# Tuning a minibinder against Lactococcus MobB

The target was molybdopterin-guanine dinucleotide biosynthesis protein B (MobB) from Lactococcus, or possibly one domain of it. The site spanned its N-terminal strand, a helix bearing both acidic and hydrophobic side chains, and neighbouring loops.

Target sequence: MVTALQIIGKKKSGKTTTTIDFIKSARELNLVVASFKHTHHTVSMDMEGTDTARFAQAGAQQVGMQNDKGFFWHETRPAKALEEEIADFVRPETDLLLIEGFKKEKFPKLLLLRENDRVTDFAEFDNIEFVGTIFPLVLTENMIDLTTEEKRKEWLKSWLTN

The starting binder, 81 residues long: LRAVLDFLEALKSRGPGVANVGVFPKSGKIALYRILITGPEAAEETREFVAATAREAKRKGHSFYANVRDREGREASVFLR

The two are predicted to dock like this:
């Protein structure tokens, strides 16, 4: 059984920082973690000039590389639904799936607010279960204080054990 | 769904395959399965599992995904929102 959490928010709301600290926190509990990120930009998935990048440039749709420590691969194709990508990619023994972005998806979400953001600006998105901030804002009673790495780690541990 | 179930039935005589199955509730935990289909009995058990799991997901309002691939690269998929 896999617990999923999306981390959403506007640019510079601390999504990546929070996702990293959540990964670290879950690993301290010896949990198996997978993570996904959405990007709107067409960017290289590989480092330019490497053999694998050159294979992809030549037209290979699937490219892979193995060394003593692991396996790296990528695929050029139209994106599938996120559920299809999860089912095909995420190992069943995974404990925690952290998803940065994908605002329109249906998974439980932590919404990260910046100083001038309002929860009502995100009303169109499903399953916003948590609202927090990494900034030293005046917090409402229901807003989670995520202003430090230690607070982010402790919140995740508390959520996973309740 | 019928296409995936028919594919699994065909695997009884075509040889080995792999099934990836996912159940996605609106809340709670995701269920993921990766099933190695090594022979006719495994193919029938997988077909029954996929049919029952899809039926239960529909009843509960969960999303359901299945993909089955043989070793020749033929495949069938279904995604039910």
């Amino acid at each position: 059984m896999v617990t999923a959490l999306q981390i959403i928010g506007k640019k510079k709301s601390g999504k990546t920082t929070t996702t990293i600290d959540f990964i670290k926190s879950a690993r301290e509990l010896n949990l198996v973690v997978a993570s996904f990120k959405h990007t709107h930009h067409t960017v290289s998935m590989d480092m330019e000039g490497t053999d694998t990048a050159r294979f992809a440039q030549a037209g290979a749709q699937q490219v892979g590389m193995q060394n003593d420590k692991g396996f790296f691969w990528h695929e050029t194709r139209p994106a599938k639904a996120l559920e299809e990508e999860i089912a095909d990619f995420v190992r069943p023994e995974t404990d925690l799936l952290l998803i940065e972005g994908f605002k329109k998806e249906k998974f439980p979400k932590l919404l990260l607010l910046r100083e001038n953001d309002r929860v009502t600006d995100f009303a169109e998105f499903d399953n916003i279960e948590f609202v927090g901030t990494i900034f030293p804002l005046v917090l409402t009673e229901n807003m989670i204080d995520l202003t430090t790495e230690e607070k982010r780690k402790e919140w995740l541990k508390s959520w996973l054990t309740n | 769904l019928r296409a995936v179930l028919d594919f699994l039935e065909a695997l009884k005589s075509r040889g080995p395959g792999v099934a990836n199955v996912g159940v996605f509730p609106k809340s709670g935990k995701i269920a993921l399965y990766r099933i190695l289909i090594t022979g006719p009995e495994a193919a029938e058990e997988t077909r029954e599992f996929v049919a029952a799991t899809a039926r239960e997901a529909k009843r509960k309002g969960h999303s359901f995904y299945a993909n089955v691939r043989d070793r020749e690269g033929r495949e069938a998929s279904v995604f039910l929102r």

Nothing here was measured: the structures were predicted, and every effect reflects a computed assessment of the interface. At each step, a script made substitutions in the working design, the best binder up to that point.

## Step 1: Phe24→Leu + Tyr65→Val

For this variant, binding probably deteriorated sharply, and no reliable complex emerged. The binder's loop residue Phe24 had rested against target Glu83, Ile86 and Phe107, while its Tyr65 lay along the target helix and hydrogen-bonded to Asp88. Both replacements were smaller, and valine lacks a hydroxyl, so either could have been responsible. The starting design stayed.

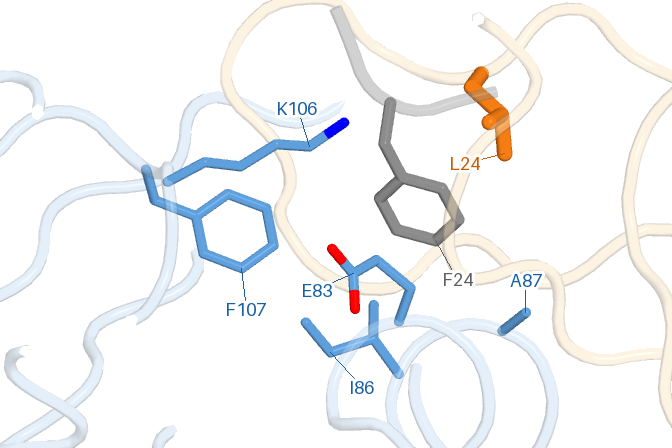
Phe24→Leu overlaid on the earlier pose near target Glu83, Ile86 and Phe107, with the old side chain gray, the new one orange and target residues blue. Only one of the repeated predictions is pictured each time, with dashes for its possible hydrogen bonds; the description keeps to bonds found in a majority of the models.

## Step 2: Ala42→Lys + Val50→Ile

With these in place, the binder was predicted to outperform the working design, and both were kept. The positions lay in the binder's second helix and had no consistent contact with the target before or after, so the interface offered no explanation.

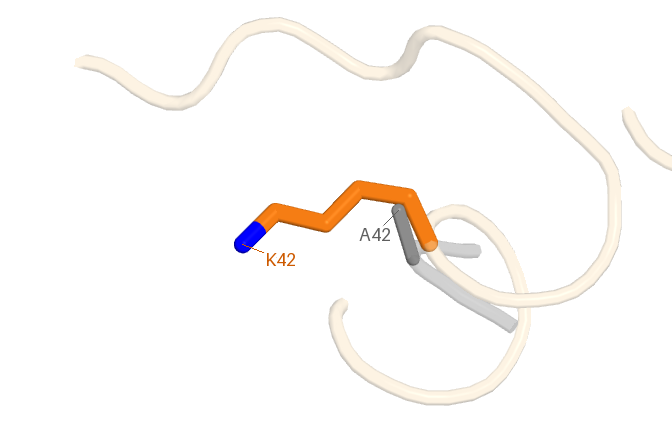
Ala42→Lys, with no target residue close enough to draw.

## Step 3: Ala31→Arg + Phe79→Trp

This pair made the modelled interaction much weaker and was discarded. Binder Arg31 met target Met1 as alanine had, but Trp79 touched only Glu83, where phenylalanine had also reached Ala81 and Glu84. Binder Arg81 lost its salt bridge to target Glu83, and binder Arg69 approached the like-charged target Lys80. The added bulk may have disturbed these charge pairings.

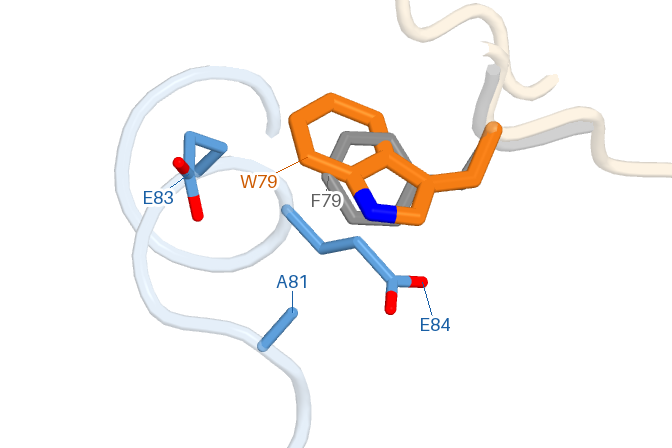
Phe79→Trp beside target Ala81, Glu83 and Glu84.

## Step 4: Ala31→Thr + Leu32→Asp

The computed strength of binding shrank drastically, leaving no trustworthy pose, and neither change was kept. Binder Ala31 had touched target Met1, while Leu32 nestled among target Val2, Ile86, Ala87, Val90 and Pro92. Burying a carboxylate in such a hydrophobic patch is costly, which made aspartate the likelier culprit.

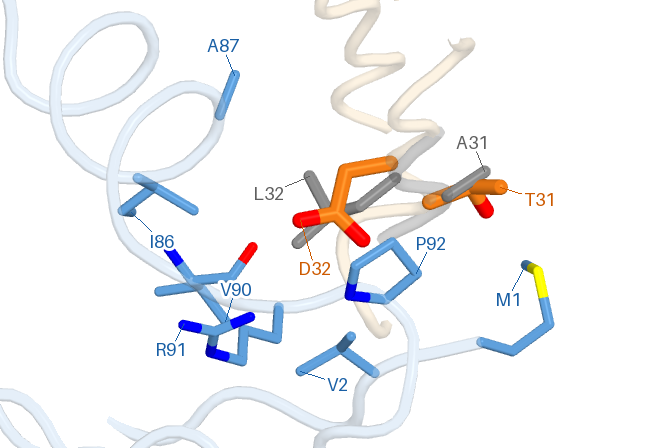
Ala31→Thr + Leu32→Asp overlaid on the earlier pose, near target Met1, Val2, Ile86 and Val90.

## Step 5: Asn67→Arg + Phe79→Leu

These substitutions were expected to raise affinity, and both joined the working design. On the binder's third strand, Asn67 had only grazed target Asp88; arginine formed a salt bridge with it, despite also approaching target Lys80. Binder Asn20 regained a hydrogen bond to Asp88 seen at the start. Leu79 retained only the contact with target Glu83. The new charge pair was a plausible, though unproven, source of the gain.

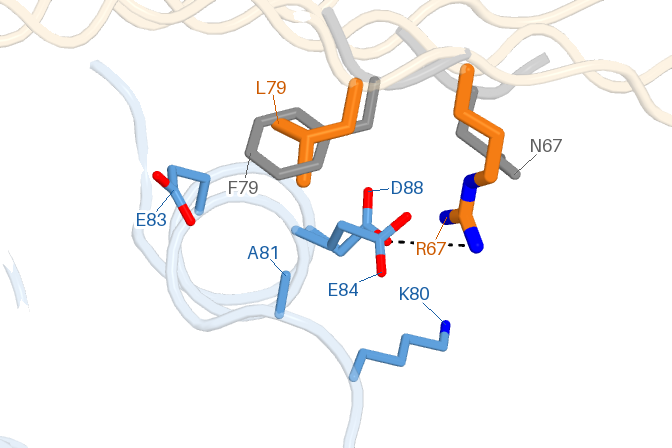
Asn67→Arg + Phe79→Leu with target Lys80, Glu83 and Asp88.

## Step 6: Gly22→Val + Ala31→Ile

Here predicted affinity fell steeply, and the pair was dropped. Binder Val22 pressed against target Ala87, which glycine had merely brushed, and Ile31 lost touch with target Met1. Binder Leu32 lost target Ile86 and Ala87, and the Asn20 hydrogen bond vanished, although binder Arg81 gained a salt bridge to target Glu105. Valine may have wedged the binder's sheet away from the helix.

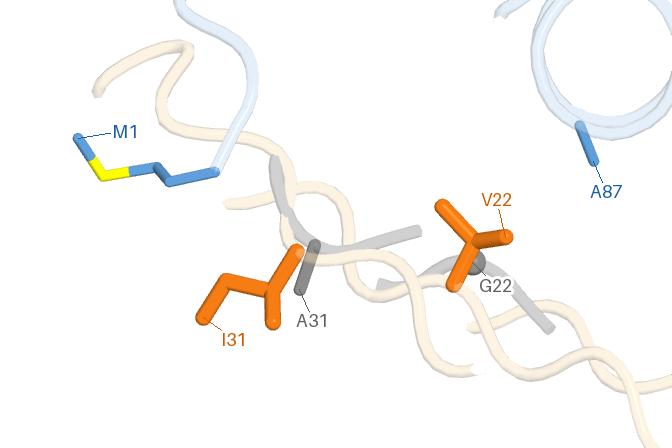
Gly22→Val + Ala31→Ile beside target Ala87 and Met1.

## Step 7: Val23→Leu + Pro25→Gln

Binding probably deteriorated badly, with no dependable placement on the target, so neither was retained. Neither original residue had made a lasting target contact. They flanked the binder's Phe24, however, and replacing the rigid proline might have loosened that loop.

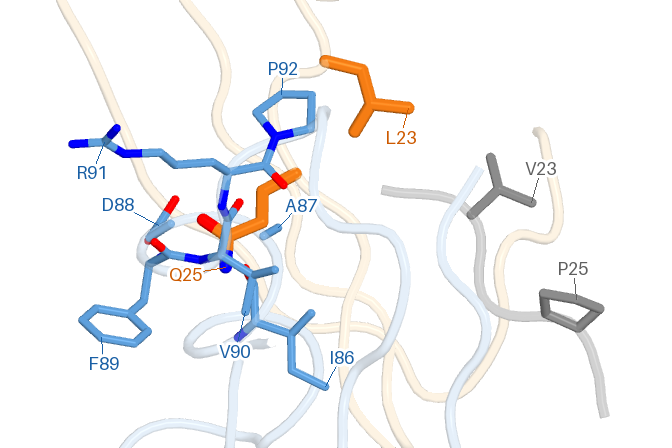
Val23→Leu + Pro25→Gln overlaid on the earlier pose, with target Ile86 through Pro92.

## Step 8: Lys29→Trp + Ile30→Leu

This binder was predicted to fall far short of the working design and was set aside. On its second strand, Trp29 touched target Met1 and Thr3 instead of Met1 and Val2. Leu30 preserved the backbone hydrogen bond to target Val2 and the contact with Phe107, but traded Ala4 for Val2. These modest shifts did not clearly account for so large a loss.

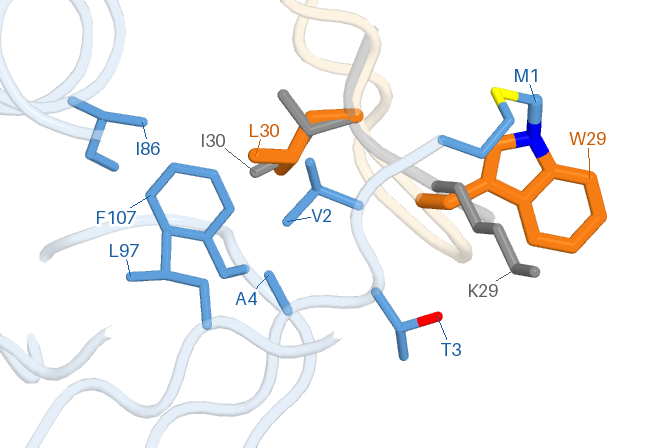
Lys29→Trp + Ile30→Leu with target Met1 through Ala4 and Phe107.

## Step 9: Lys29→Val + Leu32→Asp

The pair left the computed interaction far weaker, without a credible complex, and was rejected. Binder Lys29 had lain against target Met1 and Val2. Aspartate at binder position 32 had now fared poorly with different partners, strengthening the inference that the surrounding hydrophobic patch disfavored charge.

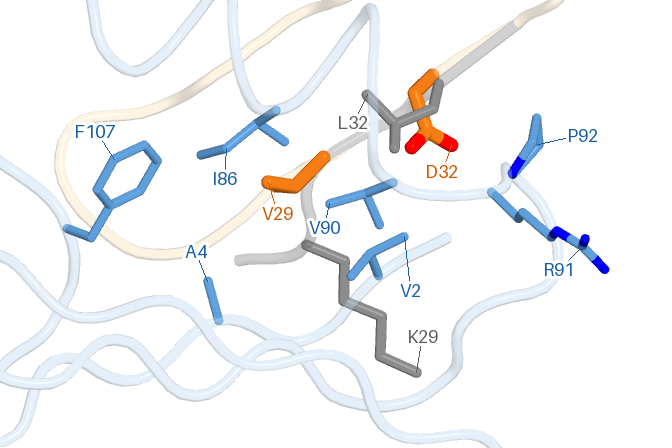
Lys29→Val + Leu32→Asp overlaid on the earlier pose, near target Val2, Ile86, Val90 and Pro92.

## Step 10: Phe24→Lys + Ala31→Thr

Predicted binding strength shrank severely and the pose became uncertain, so the working design stood. Lysine might have complemented target Glu83, but it removed the binder's ring from Ile86 and Phe107. The effect of threonine, at the position beside target Met1, could not be separated out.

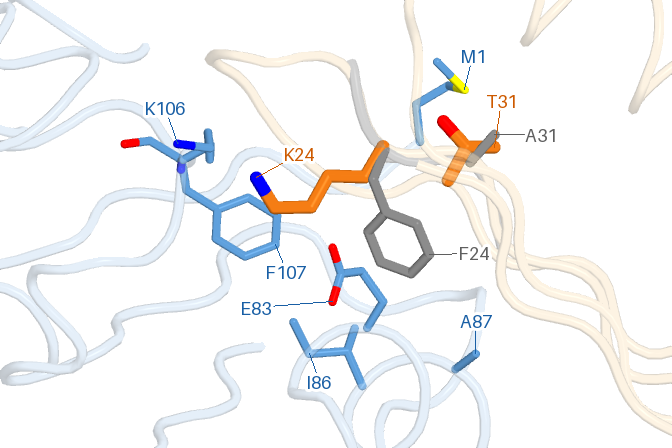
Phe24→Lys + Ala31→Thr overlaid on the earlier pose, near target Met1, Glu83, Ile86 and Phe107.

## Step 11: Lys29→Asn + Leu79→Phe

These changes were expected to lower affinity and were not adopted. Binder Asn29 kept target Met1 and Val2 and added a hydrogen bond to Thr3, while Phe79 recovered target Ala81 and Glu84. The contacts looked richer, so they did not explain the decline.

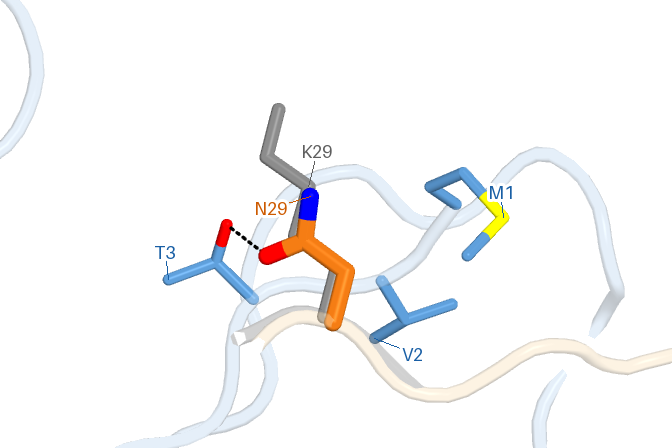
Lys29→Asn beside target Met1, Val2 and Thr3.

## Step 12: Lys26→Phe + Leu32→Glu

Modelled affinity plunged, no convincing pose was found, and both were abandoned. The binder's loop residue Lys26 had made a backbone hydrogen bond to target Asn127, which need not depend on its side chain. Glutamate, though longer than aspartate, presumably posed the same problem of charge in the patch that Leu32 had filled.

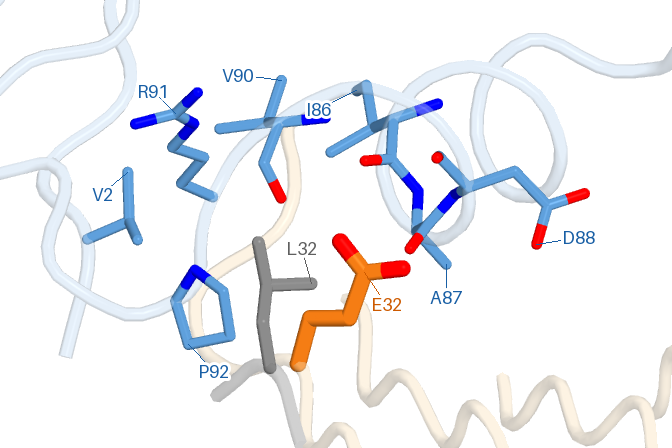
Leu32→Glu overlaid on the earlier pose, among target Val2, Ile86, Val90 and Pro92.

## Step 13: Phe24→His + Lys29→Met

Binding probably became much poorer, with the binder's placement unresolved, and the pair went no further. Histidine kept a ring at binder position 24, but a smaller, more polar one, perhaps ill suited to target Ile86 and Phe107. Methionine also removed the binder's charge beside target Met1 and Val2.

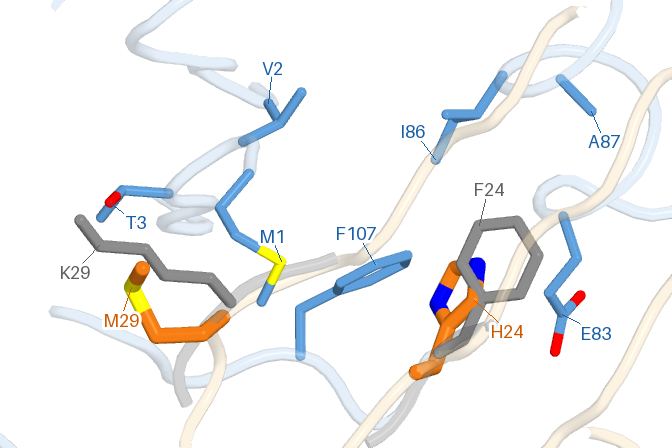
Phe24→His + Lys29→Met overlaid on the earlier pose, near target Met1, Val2, Ile86 and Phe107.

## Step 14: Arg34→Lys + Tyr65→Asp

This variant was predicted to underperform the working design by a wide margin, lacked a reliable pose, and was discarded. Binder Arg34 had only skimmed target Pro92, and lysine preserved its charge. Replacing binder Tyr65 seemed more damaging, since it swapped a hydrogen-bonding ring for a negative charge near target Glu84 and Asp88.

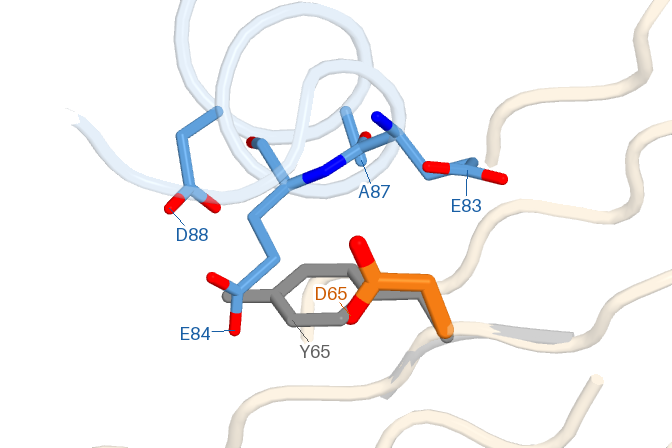
Tyr65→Asp overlaid on the earlier pose, beside target Glu84, Ala87 and Asp88.

## Step 15: Leu32→Met + Leu79→Phe

Together these made the predicted interaction much weaker, and both leucines stayed. Binder Met32 held target Ile86, Val90 and Pro92 but lost Val2 and Ala87, and binder Ile30 lost target Ala4. Phe79 again reached target Ala81 and Glu84. Leucine's branched shape may have fitted the patch better than methionine, although phenylalanine could have shared the blame.

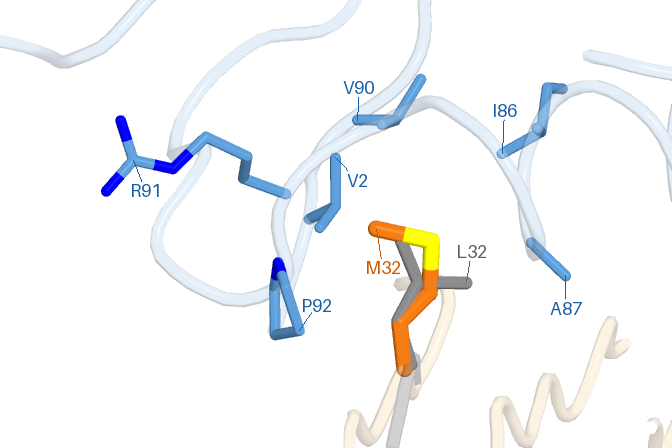
Leu32→Met among target Val2, Ile86, Ala87, Val90 and Pro92.

## Step 16: Arg34→Ile + Ser63→Val

Computed binding strength dropped heavily, no well-defined complex remained, and the changes were rejected. Binder Arg34 and Ser63 had been in only marginal contact with target Pro92 and Glu83, respectively. Both polar residues became hydrophobic, but such faint contacts did little to explain the loss.

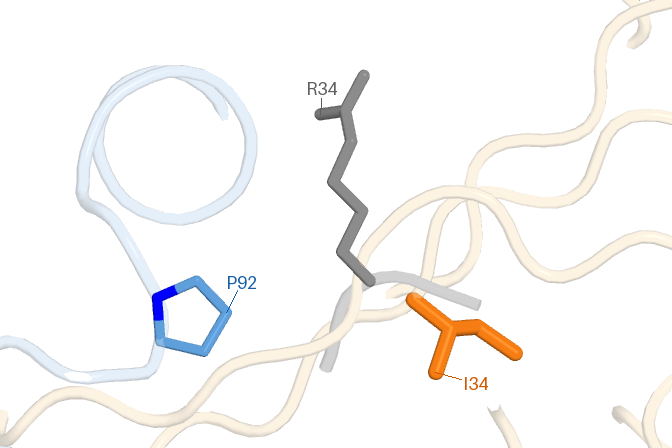
Arg34→Ile overlaid on the earlier pose, beside target Pro92.

## Step 17: Leu1→Met + Val18→Glu

This pair was expected to increase affinity and was carried forward. Neither position, at the binder's N-terminus and on its first strand, consistently touched the target before or after. Elsewhere, binder Arg34 gained a hydrogen bond to the backbone of target Val90, and binder Arg67 no longer sat near target Lys80. Any benefit was probably indirect.

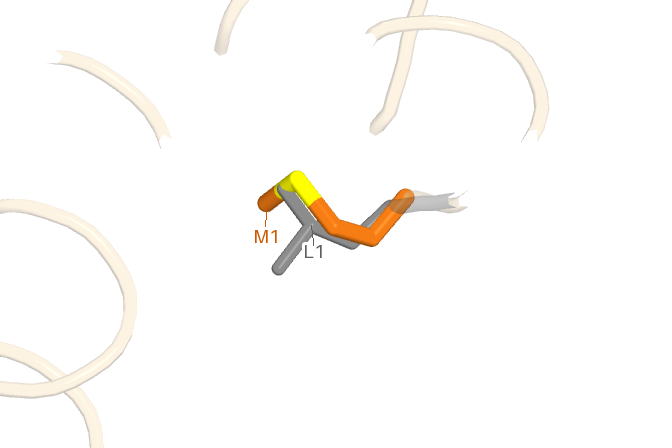
Leu1→Met, with no target residue within drawing range.

## Step 18: Arg59→Glu + Ser63→Pro

Predicted affinity climbed, and both substitutions were kept. Position 59, in the binder's second helix, remained clear of the target, and Pro63 brushed target Glu83 just as serine had. Binder Ile30 gained a contact with target Ile86. Proline may have stiffened its loop, but the contacts did not reveal which change mattered.

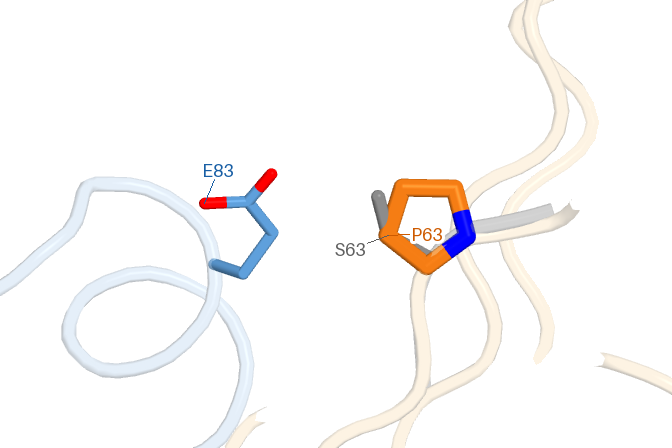
Ser63→Pro near target Glu83.

## The resulting design

The best design came from step 18 and carried Leu1→Met + Val18→Glu + Ala42→Lys + Val50→Ile + Arg59→Glu + Ser63→Pro + Asn67→Arg + Phe79→Leu. It was predicted to bind far better than the start, with a confidently modelled interface.

Its sequence: MRAVLDFLEALKSRGPGEANVGVFPKSGKIALYRILITGPEKAEETREFIAATAREAKEKGHPFYARVRDREGREASVLLR

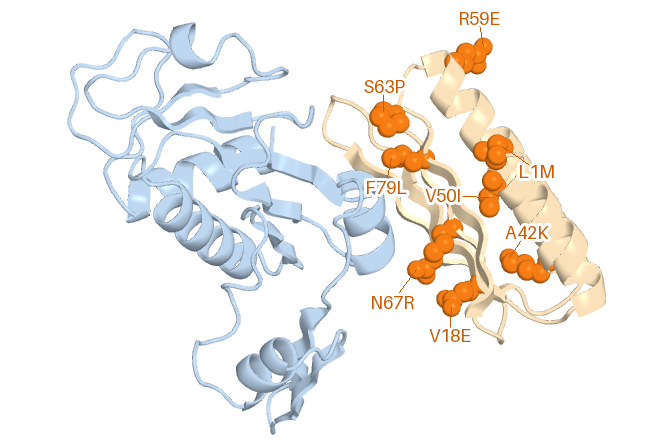
The final complex, with the target pale blue, the binder pale orange and side chains that differ from the start as orange spheres.

## What this target wants

The predictions favored a binder strand paired with the target's N-terminal strand, through backbone hydrogen bonds from binder Gly28 and Ile30 to target Ala4 and Val2. Hydrophobic side chains accompanied it: binder Phe24 and Ile30 against target Ile86 and Phe107, and binder Leu32 in the patch around target Val2, Ile86, Val90 and Pro92.

Around that core, they favored hydrogen-bond donors and positive charges. Binder Asn20, Tyr65 and Arg67 converged on target Asp88, and binder Arg34 bonded to the target backbone nearby. Binder Arg81 paired with target Glu83, with Leu79 alongside. Binder Lys26 paired with target Asp126, and binder Lys29 hydrogen-bonded to target Thr3.

Because substitutions came in pairs, individual blame remains an inference. Still, the predictions argued against acids at binder position 32, smaller or polar replacements for Phe24, and removing Tyr65. Every variant altering binder Lys29, Ala31 or Arg34 also fared worse, as did the one adding bulk at Gly22. The favored designs left the hydrophobic core intact, added a salt bridge at its edge, and otherwise changed residues with little or no target contact.